# Shaping a helical minibinder against a LytTR domain protein

The target was an HTH LytTR-type domain-containing protein from Cytophagales, possibly a single domain of it. Its site combined a largely hydrophobic loop with the face of a helix near the C-terminus.

Target sequence: MKTSRKKLTKDFTESISPFTTVHVGSRLQFFPTEIVMIEADVSYSFLYLKNGQRIIVSTNIQKLEERFLPFMNMVRVHRSYMINTEFLKYVDGVNAILVNDIQCIISRRKRIDLFNAMQVIN

Starting binder, 84 residues: SRDRERARNALVLAMARNPESAARRVRARASYPGVEEGSPDGEALLLLAQEAYRSGSPEVRRQLIDALSPLRDQPRFREFLEQQ

The two are predicted to dock like this:
């Protein structure tokens, strides 16, 4: 007996977003959970992957930011950097420290916004 | 992990400095399946909506209400909608 109508549909749909890949250009697509950080490179972007690799794609960071809008973990922290906060270890003054020895600068504007936000949640 | 959650929430709140952009993100996430109150994503979404509502124009406020209305069956989202 196949229980796909009841069990599979419920559990599978609720626990999985496997088709939530984002097209990043150059005919590539990734799950947001595969990406640690995106770094701007003029009109191109570097993607720093969870597996330790870095790739370049033809889509600029501003367009990637729009494509990642549904994913609350993906946050633009600098004109040159967008991070997946699932991989954030801590914030060290001006830097976001991520897994895989990856880090980036949080812009002055975003640091001010962060400081103000921490006053509200504290 | 508590420090990570606080840092994530603070970064989410920083996005509310542009309420129009925040409203677009709220709509995008709310239209995507799997929003649950109490989950990290659900709490971040509610937090962003609350702050954008406070600082946003009447149009932004209407967009937030429209975007979250489908989640009304969840108490935390219903409370937000009814406060407005």
């Amino acid at each position: 007996m196949k229980t796909s109508r009841k069990k599979l549909t419920k559990d599978f749909t609720e626990s999985i977003s496997p088709f939530t890949t984002v097209h990043v250009g150059s005919r590539l697509q990734f799950f947001p959970t595969e990406i640690v950080m995106i770094e701007a490179d003029v009109s191109y972007s570097f993607l720093y992957l969870k597996n330790g690799q870095r790739i370049i794609v033809s889509t600029n960071i501003q367009k990637l930011e729009e494509r990642f809008l549904p994913f609350m973990n993906m946050v633009r922290v600098h004109r040159s950097y967008m991070i997946n906060t699932e991989f954030l270890k801590y914030v060290d003054g001006v830097n976001a420290i991520l897994v895989n020895d990856i880090q980036c600068i949080i812009s002055r504007r975003k640091r001010i916004d962060l400081f103000n936000a921490m006053q509200v949640i504290n | 992990s508590r420090d990570r959650e606080r840092a994530r929430n603070a970064l989410v709140l920083a996005m509310a400095r542009n309420p129009e952009s925040a409203a677009r993100r709220v709509r995008a996430r709310a239209s995507y399946p799997g929003v649950e109150e109490g989950s990290p994503d659900g709490e971040a979404l509610l937090l962003l909506a609350q702050e954008a509502y406070r600082s946003g124009s009447p149009e932004v406020r209407r967009q937030l209400i429209d975007a979250l209305s489908p989640l009304r069956d969840q108490p935390r989202f219903r409370e937000f909608l009814e406060q407005q």

Binder helix 1 lay against target D113, L114, A117 and M118, while helix 2 met the target stretch from L69 to M74. Below, residues belong to the binder unless marked as the target's. None of these binders was made or tested, and all structures and outcomes were computed.

## Helix 1 and the target's C-terminal helix

Round 1 made the replacements R4→H/A14→K in helix 1. R4 had grazed target T85, E86 and L88, and A14 had rested on target D113. The prediction was a far worse binder than the start. No reliable bound arrangement emerged, so one can only suppose that lysine was too bulky for alanine's place, or that R4 mattered.

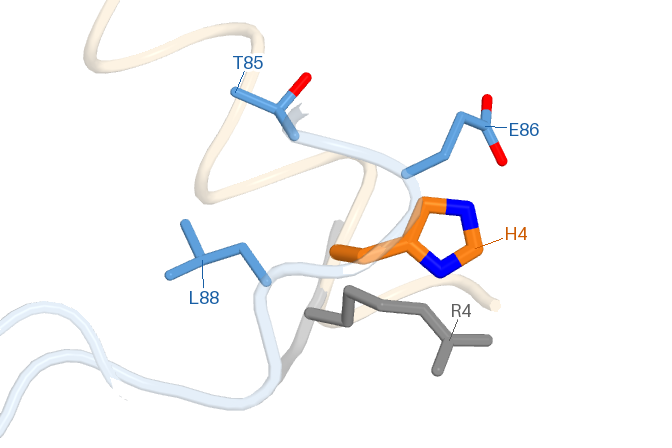
R4→H beside target T85, E86 and L88, with the old side chain gray, the new one orange and target residues blue. Throughout, dashed lines are the polar contacts of just the one model drawn; only those that persist from model to model count as bonds in the text.

Round 2 returned to the start for L11→A/A28→G. L11 had touched target L114, and A28, in helix 2, target L69 and P70. Put simply, the pair was predicted to make the binder stick less tightly. Its placement was uncertain, but both replacements removed nonpolar surface, and glycine may also have loosened the helix.

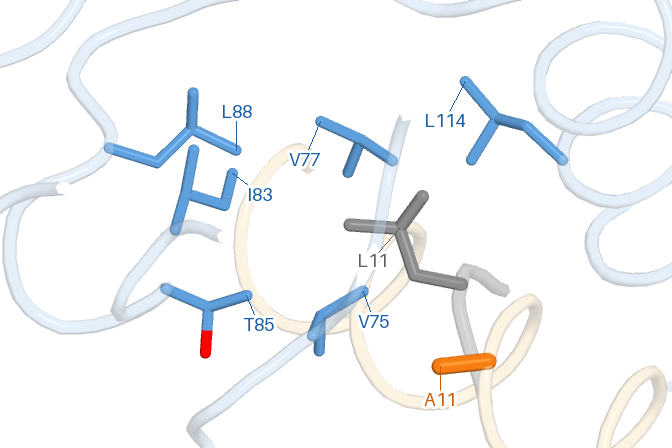
L11→A among target V75, V77, I83, T85, L88 and L114.

## Around the target's P70 and M72

Round 3 tried R29→V/A44→L. R29, in helix 2, had lain against target P70 and M72, while A44, in helix 3, had scarcely reached that methionine. The computed result: a better binder, which became the best design so far. V29 kept both partners, L44 settled against target M72, and V12 joined it there. Fuller hydrophobic cover of the methionine was a plausible cause.

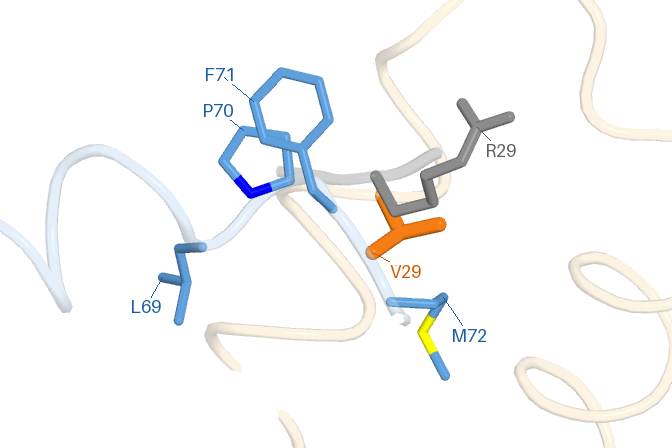
R29→V beside target L69, P70, F71 and M72.

Round 4 applied V29→R/R54→E to that design. V29 had touched target P70 and M72, and R54, in helix 3, had no lasting partner. This was probably a better binder again, by prediction, and it was carried forward. The restored arginine also reached target F19, while M15 met target V75 and D41 met target M72. E54 made no steady contact, so any contribution was presumably indirect. With only L44 and E54 now differing from the start, valine had evidently been dispensable.

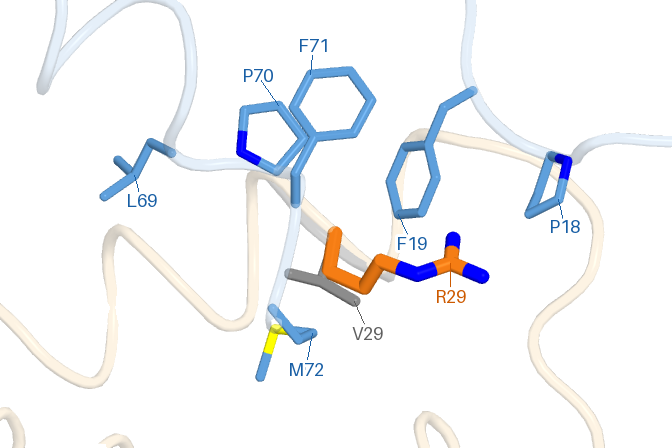
V29→R near target P18, F19, P70 and M72.

Round 5 introduced R29→L/Y32→M. R29 had spanned target F19, P70 and M72, and Y32, in the loop after helix 2, had leaned on target P70. In short, the binder was expected to hold far less tightly than the best design so far. It found no dependable pose. Perhaps this edge of the site needed the polar tips that both replacements removed.

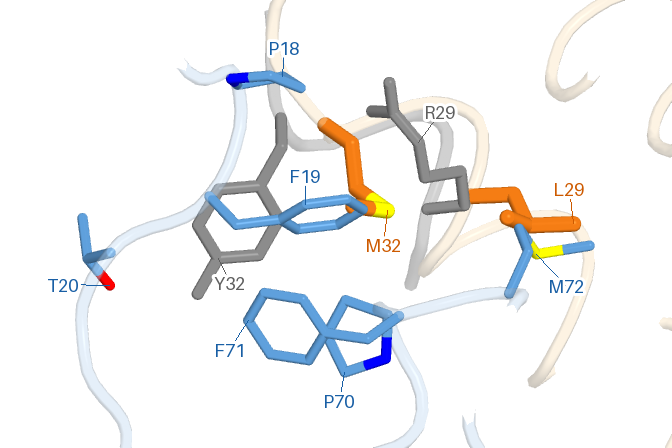
R29→L/Y32→M, laid onto the earlier design's pose, near target F19, T20, P70 and M72.

Round 6 made M15→V/R25→M. M15 had touched target V75. R25, in helix 2, had hydrogen-bonded to the backbone of target L69, F71 and M74 and pressed against target L69 and M72. The prediction: a far worse binder. V15 retained its partner, but M25 kept only target L69. Arginine can donate hydrogen bonds to several carbonyls at once and methionine cannot, which made that loss the likelier cause.

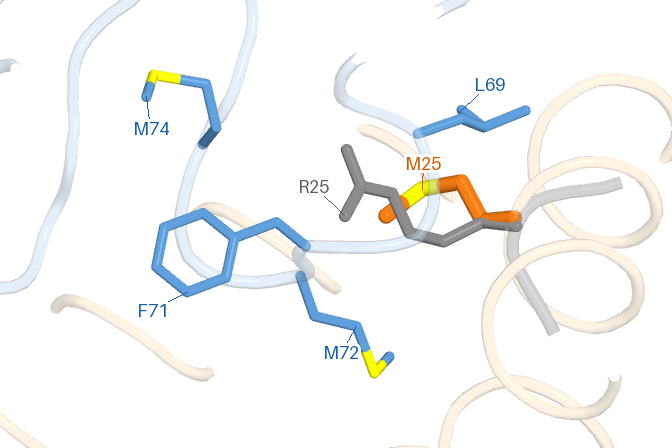
R25→M beside target L69, F71, M72 and M74.

Round 7 combined R29→M/E54→R, replacing the arginine on target F19, P70 and M72 and a glutamate without a steady partner. The variant was computed to be a much poorer binder. M29 touched only target M72, and A28 lost target L69. R54 stayed out of steady contact, so either reduced packing or the charge reversal could have been responsible.

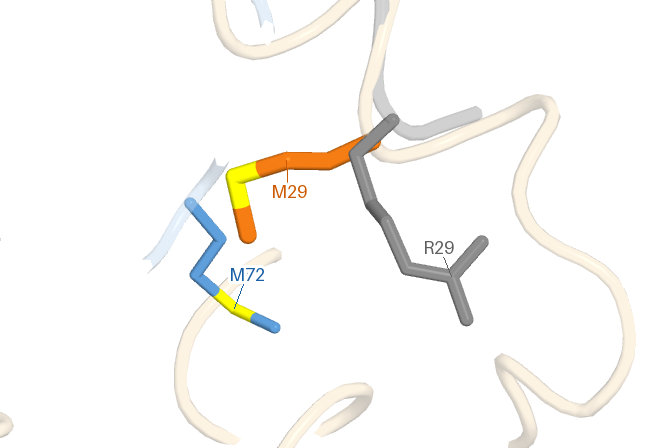
R29→M beside target M72, with the old binder laid onto the new pose.

Round 8 tried M15→L/R29→Y, at the contacts with target V75 and with target F19, P70 and M72, respectively. Put simply, the predicted grip became far weaker. No trustworthy pose was available to explain it, though branched leucine and rigid tyrosine may have fitted less readily than the flexible originals.

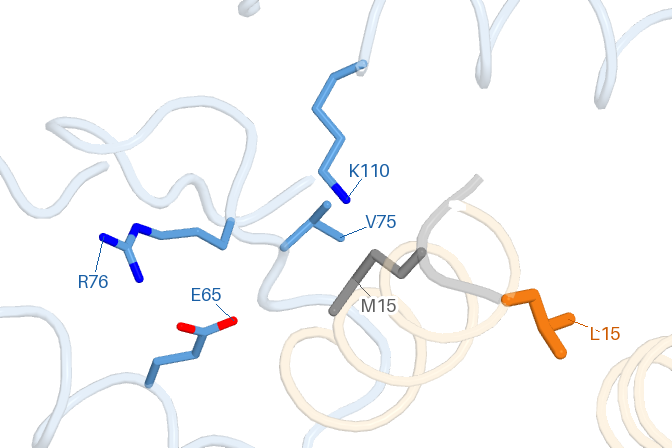
M15→L, laid onto the earlier design's pose, near target E65, V75, R76 and K110.

Round 9 made R29→F/Y32→F. Both old residues had touched target P70, with R29 also on target F19 and M72. The modelled outcome: a far worse binder. F29 kept only target M72, F32 moved to target F71, and D41 lost target M72. Purely nonpolar rings apparently failed to reproduce the old fit, even against a hydrophobic patch.

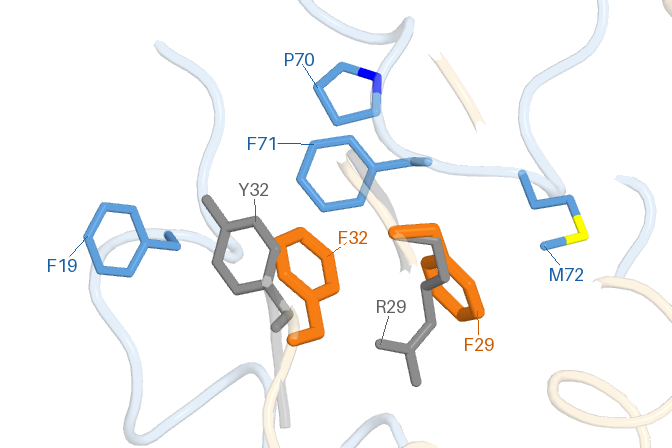
R29→F/Y32→F near target F19, P70, F71 and M72, with the old binder laid onto the new pose.

Round 10 altered the loop with Y32→Q/P33→L. Y32 had rested on target P70, and P33 had brushed target P18. The prediction pointed to a worse binder. Q32 still reached target P70, but L33 had no steady partner, and R8 lost its hydrogen bond to target N73. Removing proline's constraint may have relaxed the loop.

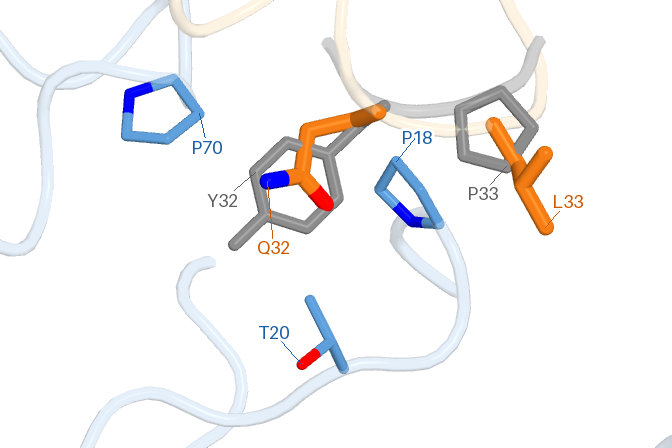
Y32→Q/P33→L beside target P18, T20 and P70.

## Helix 1 and its neighbouring helices

Round 11 introduced V12→L/L47→W. V12 had lightly touched target M72 and V75, and L47, in helix 3, had lain against target I121. In plain terms, the binder was predicted to stick far less tightly. The pose shifted, W47 met target L8 instead, and M15 left target V75. The added bulk probably did not fit the earlier arrangement.

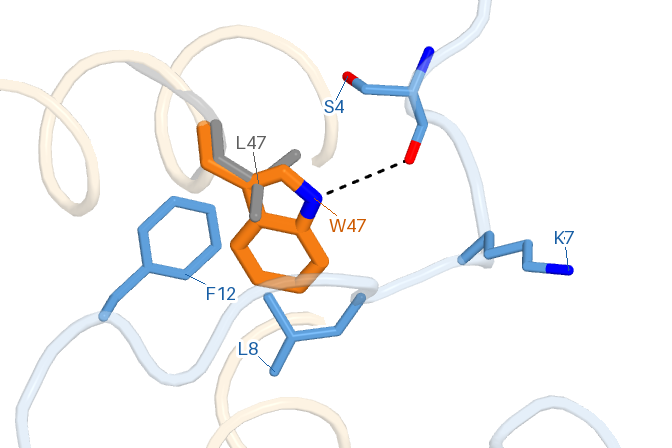
L47→W near target S4, K7, L8 and F12, with the old binder laid onto the new pose.

Round 12 made A7→I/R17→Y in helix 1. A7 had only grazed target L88, and R17 had sat against the likewise positive target R109. The computed result: a better binder, which replaced the round 4 design as the best so far. I7 reached target L88 and M118, Y17 lay along target D113, N116 and A117, and R6 and R8 gained hydrogen bonds to the backbone of target N122 and T85, respectively. Added packing and relief of charge repulsion could both have helped.

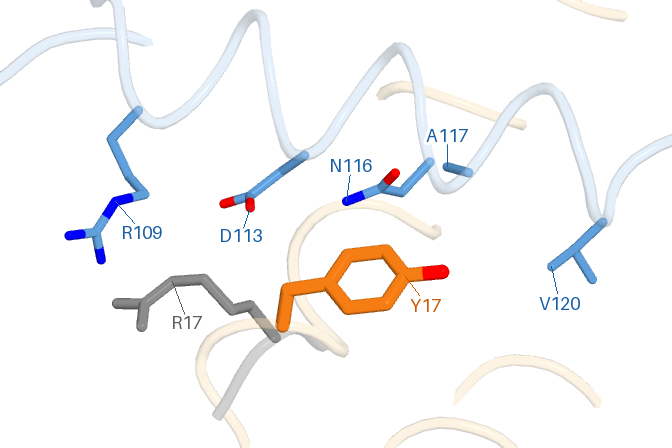
R17→Y among target R109, D113, N116, A117 and V120.

Round 13 applied A28→G/L47→A to this new design. A28 had nestled against target L69 and P70, and L47 had skimmed target V120 and I121. The variant was modelled as a worse binder. G28 hardly reached its partners, A47 had none, and E51 lost target V120. As in round 2, alanine's methyl group may have mattered, although it was never removed alone.

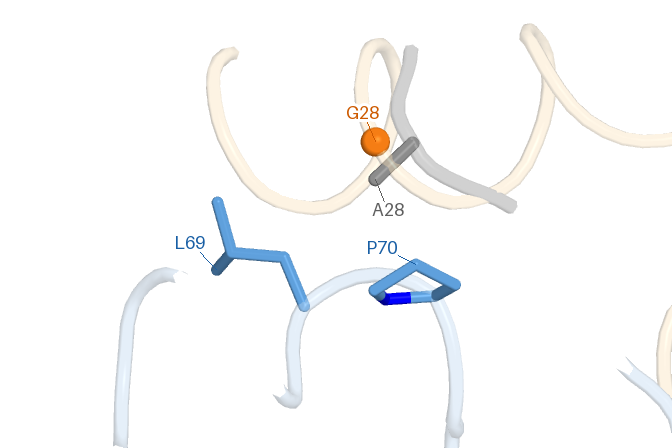
A28→G beside target L69 and P70.

Round 14 tried R8→H/N9→V. R8 had hydrogen-bonded to the backbone of target T85 and E86 and touched target L88, while N9 had just reached target I121. Put simply, the predicted hold loosened. H8 bonded to target N73 and T85, and V9 packed against target I121, but R6 lost its backbone bond to target N122. The new contacts seemingly did not repay those the arginines had made.

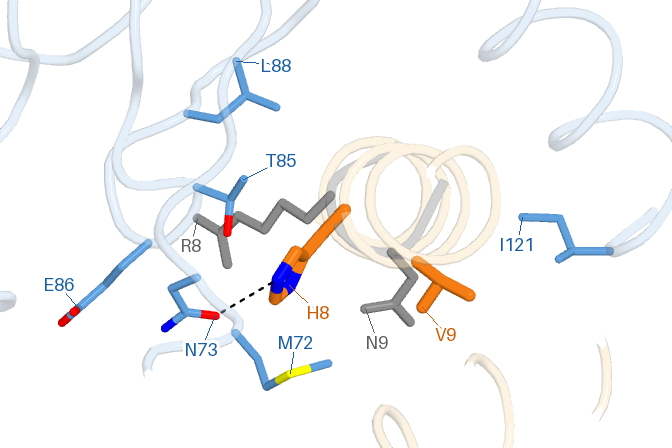
R8→H/N9→V near target N73, T85, E86, L88 and I121.

Round 15 made L11→V/R25→H. L11 had contacted target T85 and L114, and R25 had bonded to the backbone of target L69, F71 and M74. The prediction: a far worse binder. Its position could not be assigned with confidence. Histidine was probably too short to reproduce arginine's bonds, consistent with round 6, and valine may have left a gap.

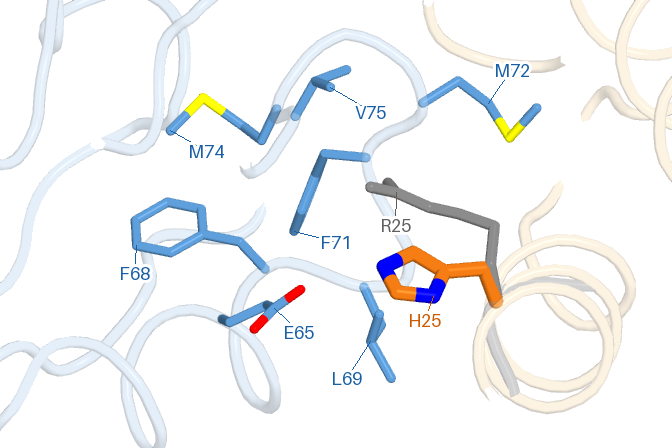
R25→H, laid onto the earlier design's pose, near target L69, F71, M72 and M74.

Round 16 introduced N9→G/L48→F. N9 had made glancing contact with target I121, as had L48, in helix 3, with target M72. This was computed to be a much worse binder. F48 did settle on target M72, but V12 lost that contact and R6 came away from target N122. The ring may have crowded its neighbours, or glycine may have destabilized helix 1.

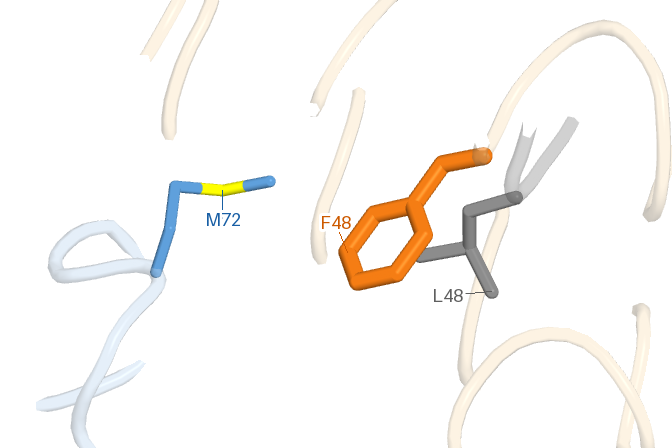
L48→F beside target M72.

## The edges of the interface

Round 17 combined Y17→K/R29→M. Y17 had covered target D113, N116 and A117, and R29 in this design had touched target M72. In short, the binder was expected to stick far less tightly. K17 kept only target D113, M29 added target P70, and R8 lost its bond to the backbone of target T85. A charge complementary to the aspartate was apparently not enough to offset the combined losses.

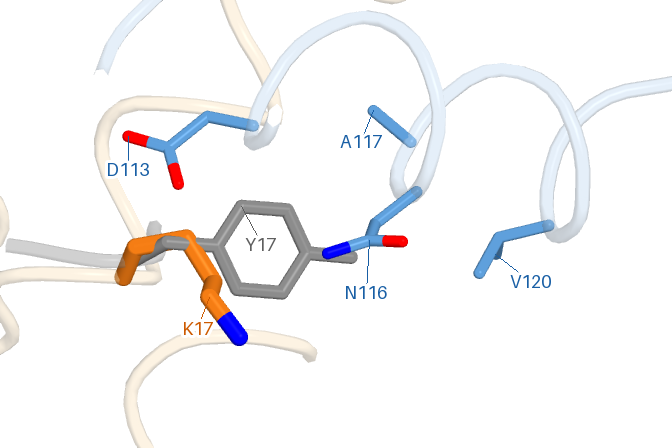
Y17→K beside target D113, N116, A117 and V120.

Round 18 tried R29→F/Y32→Q. R29 had lain on target M72, while Y32 had hydrogen-bonded to target T20 and leaned on target P70. The modelled outcome: a far worse binder. Without a credible pose, contacts could not explain it, but it echoed the other joint replacements of these positions.

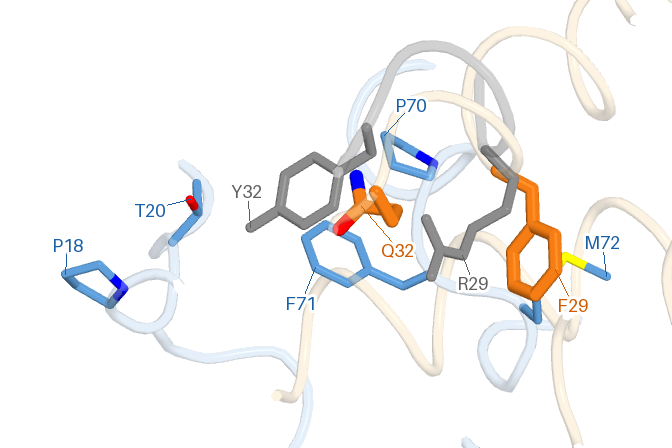
R29→F/Y32→Q, laid onto the earlier design's pose, near target T20, P70, F71 and M72.

Round 19 made R29→M/E36→Y. R29 had touched target M72, and E36, in the loop, had no consistent partner. The prediction indicated a worse binder. M29 touched target P70 and M72, and Y36 found target F12, yet R6 lost its backbone bond to target N122 and R25 its packing against target M72. Peripheral gains may have come at the expense of established contacts.

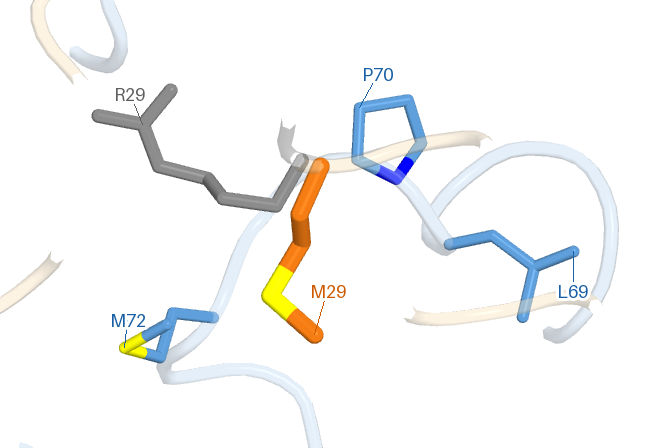
R29→M beside target L69, P70 and M72.

## The whole interface

The best design overall came from round 12 and carried A7→I/R17→Y/A44→L/R54→E. It was predicted to bind far better than the start, with a confidently modelled interface.

Final sequence: SRDRERIRNALVLAMAYNPESAARRVRARASYPGVEEGSPDGELLLLLAQEAYESGSPEVRRQLIDALSPLRDQPRFREFLEQQ

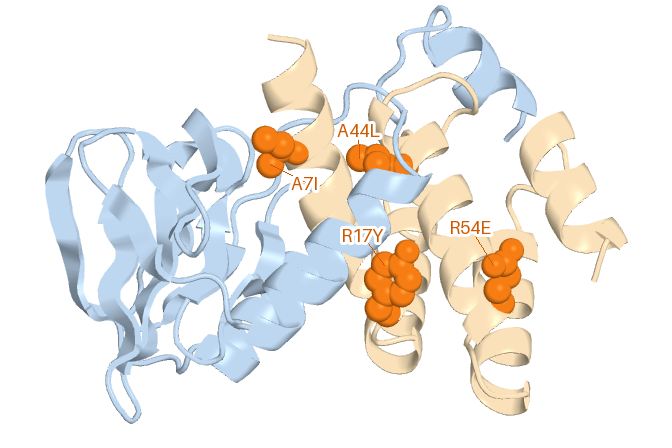
The final complex, with the target pale blue, the binder pale orange and the side chains that differ from the start as orange spheres.

Because replacements always came in pairs, preferences at single positions remained inferences. The predictions favored arginines that reached the target's backbone: R25 at target L69, F71 and M74, R8 at target T85 and E86, and R6 at target M118, I121 and N122. Along helix 1, they favored substantial hydrophobic side chains at 7 and 11, facing target L88, M118 and L114, a small residue at 14, and tyrosine over a positive charge at 17.

Around target P70 and M72, they favored A28, R29 and Y32, in a design that also carried L44 and E54. Valine at 29 was tolerated alongside L44, but every variant with leucine, methionine or an aromatic ring there fell behind. The predictions also argued against glycine in the helices, large rings at 47 and 48, and extra hydrophobic contact gained at the cost of hydrogen bonds to the target's backbone.